Side-chain swaps in an antibody Fv against a DUF3718 domain-containing protein

The target is a DUF3718 domain-containing protein from Gammaproteobacteria: MKFFASILASFLVVMTLSYSPAVKSADVGALLAGICDNVAADNKGRFRKKLKEAGVKLRDIYDGISCGGQNLVRHAIKTGSAKTGAYIVKRMPASHFAGSGDAEWATGNGFADSPIVTAIAER

The starting Fv, with heavy (H:) and light (L:) chains each numbered sequentially: VH: QITLKESGPTLVKPTQTLTLTCTFSGFSLSRKNLGASWIRQPPGKALEWLASIKNNDKKYNNPSLKSRLTVTKDTSKNQVVLTMTNMDPVDTATYYCARVLIFTPDFQFINIWGQGTLVTVSS VL: DIQMTQSPSSLSTSVGDRVTITCRASQDINQLLAWYQQKPGKAPKLLIYAASFLQSGVASRFSGSGSGTDFTFTISSLQPEDVATYFCQQSRSYPWTFGQGTKLEIK

Nothing here was measured in a lab; the structures and the effects on binding are all computed predictions.

The first mutant is H:F109K, in CDR-H3, where the phenylalanine rests against target Gly64. Predicted binding is essentially unchanged, and the starting design stays. The lysine hydrogen-bonds to the backbone of target Gly64, but L:Tyr49 loses its own bond there, so gain and loss may cancel.

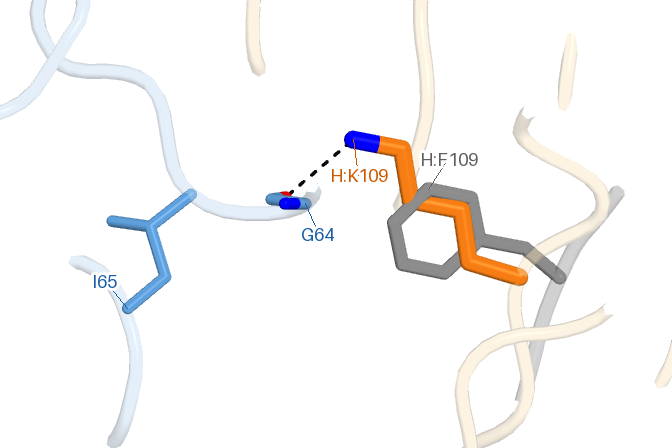
H:F109K beside target Gly64 and Ile65, with the old side chain gray, the new one orange and target residues blue. Each close-up shows one of several predicted models, with close polar atoms joined by dashes; the discussion ignores those that don't recur across predictions.

Next is H:T104S + L:N30D. The CDR-H3 threonine only grazes target Leu31 and Ala54, and the CDR-L1 asparagine has no lasting contact. The pair ranks better and becomes the best design so far. H:Ser104 lies against target Val23 and bonds to its backbone, while L:Asp30 bonds to target Ser25 and touches Ala26. H:Asp106 and L:Gln31 also engage that serine. Small polar groups probably suit the hydrogen-bonding partners along this stretch, though neither swap can take the credit alone.

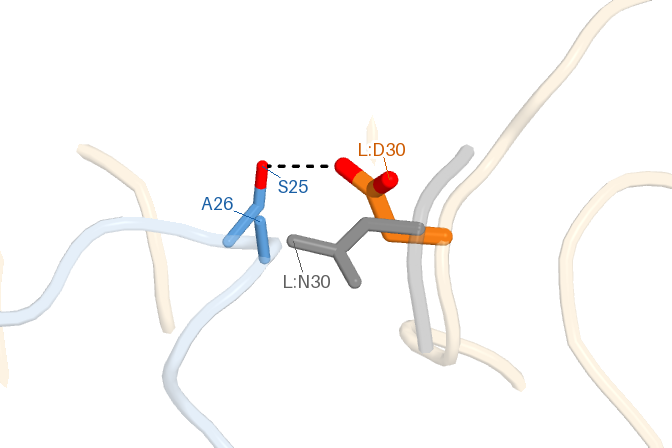
L:N30D with target Ser25 and Ala26.

L:Q31K replaces a CDR-L1 glutamine that now bonds to the backbone of target Ser25 and leans on Val28. This mutant is far less likely to bind, by the model, and is dropped. The lysine merely brushes target Val28, and H:Ser104 loses its bond to target Val23. An amide can both donate and accept hydrogen bonds, whereas lysine only donates and adds a charge, which may unsettle the surrounding network.

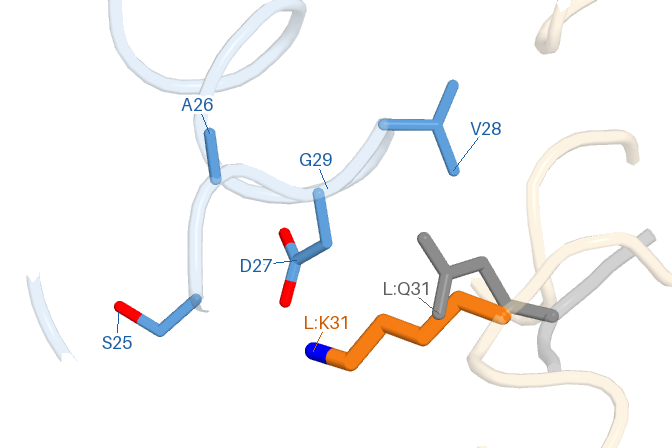
L:Q31K with target Ser25 through Gly29.

In H:D106G + L:L32K + L:A50L, the CDR-H3 aspartate starts out against target Lys24 and Ser25, the CDR-L1 leucine against target Ser25, and the CDR-L2 alanine just within reach of target Val28 and Leu32. Predicted binding is sharply reduced. L:Leu50 meets target Val28, but the glycine holds nothing and the lysine hardly reaches target Ser25. The salt bridge from H:Arg31 to target Asp63 also goes. These losses plausibly outweigh the added packing.

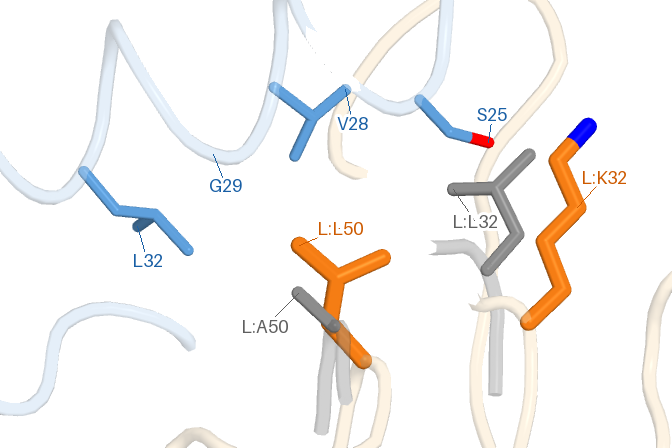
L:A50L + L:L32K with target Ser25, Val28, Gly29 and Leu32.

H:N33R changes a CDR-H1 asparagine lying against target Asp60 and Ile61. It comes out ahead in the prediction and is carried forward. The arginine keeps both contacts, extends to target Val56 and bonds to the backbone of target Gly55. Its reach is the likely advantage, perhaps helped by a positive charge beside the aspartate.

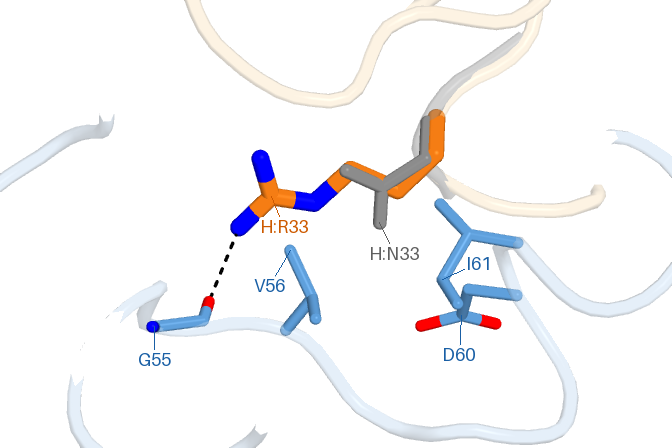
H:N33R with target Gly55, Val56, Asp60 and Ile61.

H:R33N + H:I102V + L:Q31E swaps that arginine, a CDR-H3 isoleucine that skims target Ile61, and the glutamine on target Ser25 and Val28. The mutant ranks far worse. H:Asn33 touches only target Asp60, the valine has no stable partner, and the glutamate bonds to the backbone of target Gly29 instead of Ser25. Giving up the arginine probably explains part of the drop, and the other swaps may add to it.

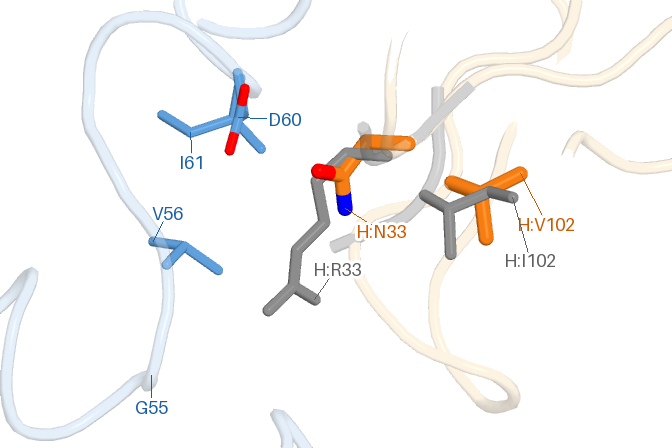
H:R33N + H:I102V with target Gly55, Val56, Asp60 and Ile61.

H:R33N + L:D30E alters the arginine spanning target Gly55 to Ile61 and the aspartate on target Ser25 and Ala26. In the prediction it falls far behind the best design so far. The asparagine again reaches only target Asp60. The glutamate keeps the bond to target Ser25 but leaves Ala26, and L:Arg92 stops packing against that serine. Beyond the cost of losing H:Arg33, the longer acid may fit less neatly.

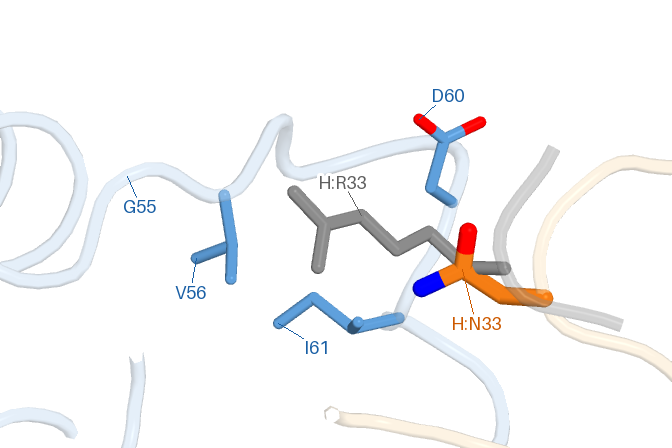
H:R33N with target Gly55, Val56, Asp60 and Ile61.

H:K54L + H:P105S + L:S93A involves CDR-H2, CDR-H3 and CDR-L3, respectively. Of the old residues, only the proline reaches the target, faintly, at Ala22. Predicted binding is improved, and all three swaps are kept. None of the new residues makes a persistent contact with the target, so the contacts do not explain the gain.

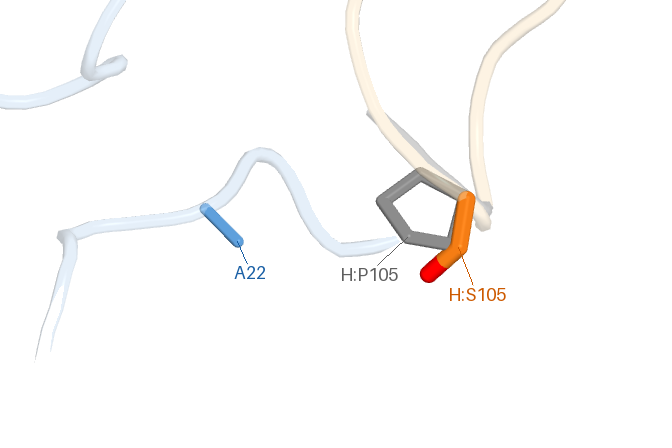
H:P105S with target Ala22.

H:D106W puts a large aromatic in place of the aspartate beside target Lys24 and Ser25. By the model, this mutant is less likely to bind. Tryptophan touches the same residues, but L:Arg92 loses its packing on target Ser25. The ring may crowd the site, and it lacks the negative charge that could complement the target's lysine.

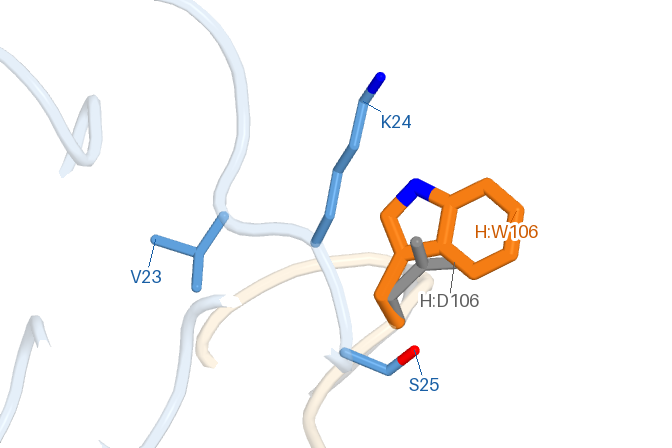
H:D106W with target Val23, Lys24 and Ser25.

H:R31Y swaps a CDR-H1 arginine that bonds to the backbone of target Asp60 and forms a salt bridge with target Asp63. It ranks worse. The tyrosine makes only glancing contact with target Asp60, and other contacts hold. The simplest reading is that this acidic patch prefers a positive hydrogen-bond donor to a neutral ring.

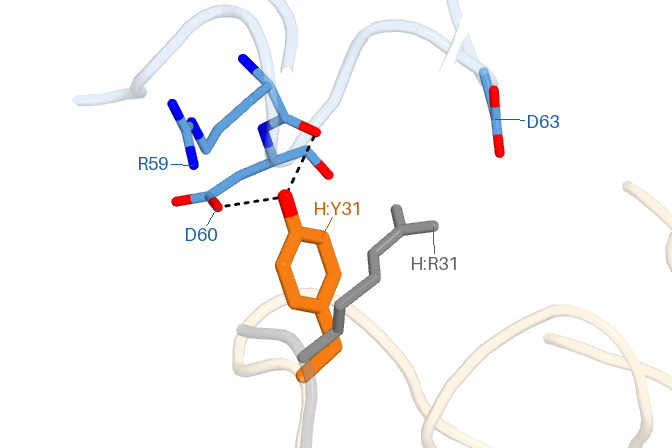
H:R31Y with target Arg59, Asp60 and Asp63.

H:R33I + L:L32F + L:A50L replaces the arginine on target Gly55, Asp60 and Ile61, the leucine on target Ser25 and Val28, and the alanine near target Val28 and Leu32. Predicted binding is greatly reduced. The isoleucine retains only target Asp60 and the phenylalanine only target Ser25, while L:Leu50 picks up target Val28. H:Arg31 and H:Ser104 also lose their backbone bonds. Hydrophobic bulk seems a poor substitute for these polar links.

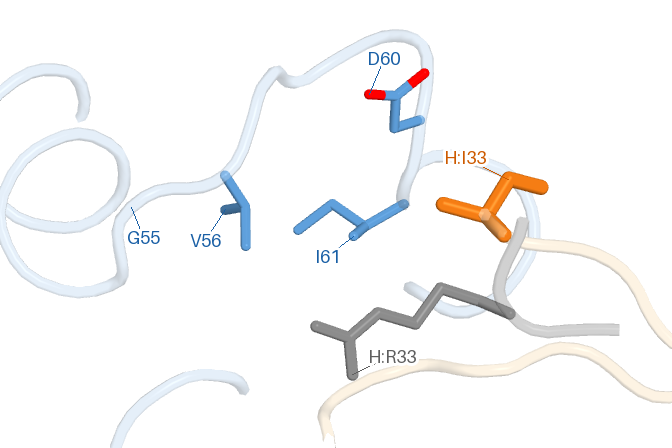
H:R33I with target Gly55, Val56, Asp60 and Ile61.

In H:F107K + L:L32I + L:R92L, the CDR-H3 phenylalanine initially covers target Val28 and Leu32, the leucine touches target Ser25 and Val28, and the CDR-L3 arginine bonds to target Ser25. This combination ranks much worse. The lysine lies along target Asp27 and Val28, the isoleucine scarcely meets that valine, and L:Leu92 is disengaged. L:Asp30 also ends up near target Asp27. Lost hydrophobic cover, lost hydrogen bonds and repulsion between the acids could all contribute.

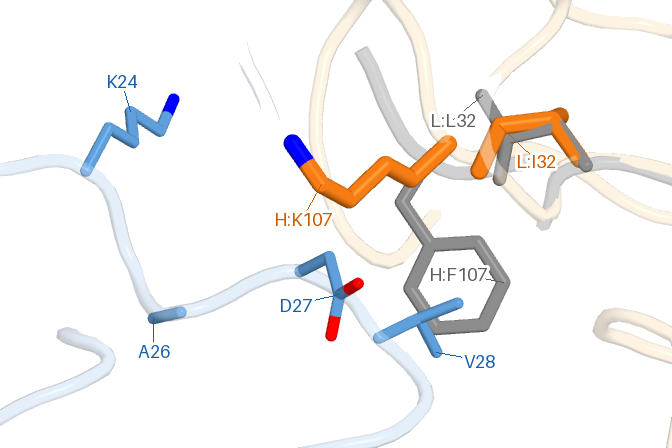
H:F107K + L:L32I with target Lys24, Ala26, Asp27 and Val28, the old binder overlaid on the new pose.

H:R33N + H:D57N + L:D30N puts asparagine in place of the arginine on target Gly55, Asp60 and Ile61, a CDR-H2 aspartate with no regular contact, and the aspartate on target Ser25 and Ala26. It comes out far behind in the prediction. H:Asn33 keeps only target Asp60, and H:Asn57 stays off the interface. L:Asn30 still bonds to target Ser25 but loses Ala26. The missing arginine is again a likely cause, so the effect of L:D30N cannot be read separately.

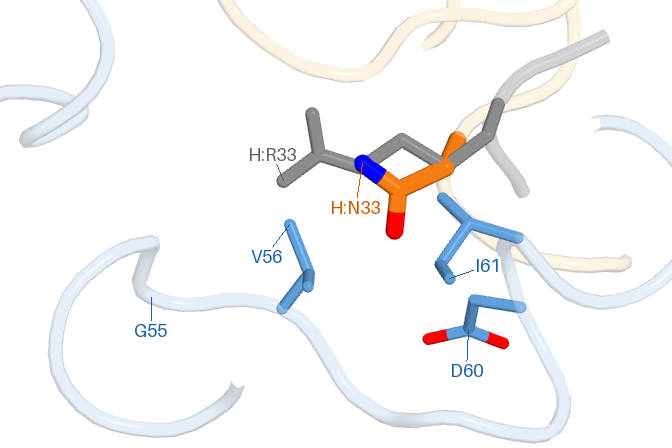
H:R33N with target Gly55, Val56, Asp60 and Ile61.

H:L101F + H:N111R changes two CDR-H3 residues at target Asp63, which the leucine presses against and the asparagine only brushes. The model makes this mutant less likely to bind. The phenylalanine sits on target Ile61 and Gly64, the new arginine bonds to the backbone of target Asp63, and H:Phe103 gains hydrophobic partners. However, H:Arg31 and H:Arg33 both lose their backbone bonds, suggesting that the added bulk displaces more useful interactions.

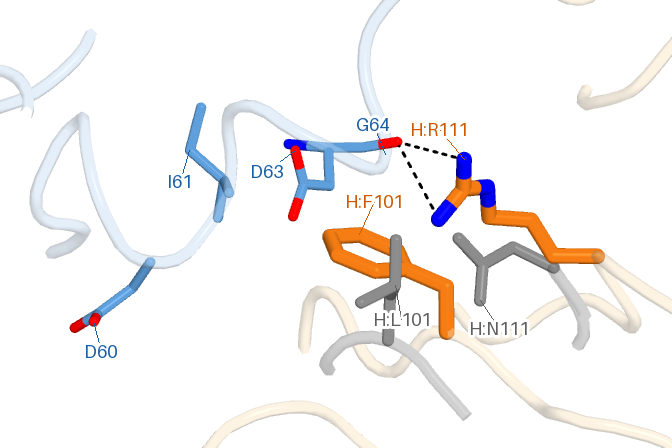
H:L101F + H:N111R with target Asp60, Ile61, Asp63 and Gly64.

The best design overall carries H:N33R + H:K54L + H:T104S + H:P105S + L:N30D + L:S93A. It ranks far better than the start, and its interface is predicted with confidence.

Its sequence: VH: QITLKESGPTLVKPTQTLTLTCTFSGFSLSRKRLGASWIRQPPGKALEWLASILNNDKKYNNPSLKSRLTVTKDTSKNQVVLTMTNMDPVDTATYYCARVLIFSSDFQFINIWGQGTLVTVSS VL: DIQMTQSPSSLSTSVGDRVTITCRASQDIDQLLAWYQQKPGKAPKLLIYAASFLQSGVASRFSGSGSGTDFTFTISSLQPEDVATYFCQQSRAYPWTFGQGTKLEIK

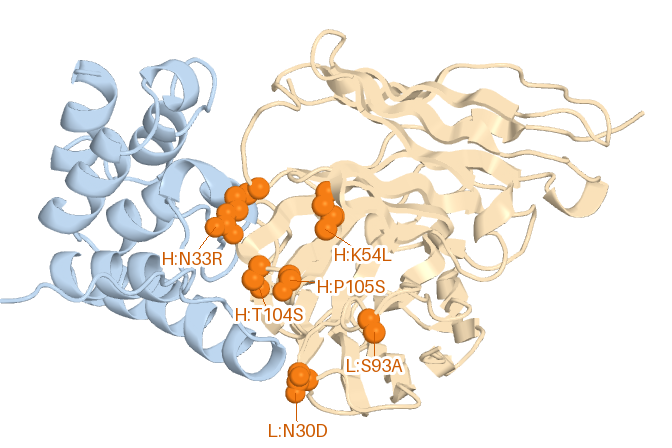
The final complex, with the target pale blue, the binder pale orange and side chains that differ from the start as orange spheres.

Against this target, the predictions favor arginines around the acidic helix bearing Asp60 and Asp63. H:Arg31 and H:Arg99 form salt bridges with target Asp63, and H:Arg33 reaches the backbone of target Gly55. Single swaps support both H:Arg31 and H:Arg33.

Along target Val23 to Ala26, they favor a polar network of compact H:Ser104, H:Asp106 and L:Asp30, joined by L:Arg92 and flanked by L:Leu32. Glutamine is also preferred over lysine at L:31. Only the H:106 and L:31 preferences were tested alone.

Aromatics supply much of the modelled packing, with H:Phe107, L:Tyr49 and L:Phe53 on the target helix around Val28 and Leu32, and H:Phe103 on target Ile61, Gly64 and Ile65. L:Leu54, L:Ser56 and L:Gly57 hydrogen-bond to the target loop from Ser66 to Asn71. Most of these were never varied, so their importance is inferred from the structure, while H:109 tolerates either phenylalanine or lysine.

The predictions argue against removing the CDR-H1 arginines, placing lysine or a bulky ring beside target Ser25, and adding packing at the expense of existing hydrogen bonds to the target's backbone.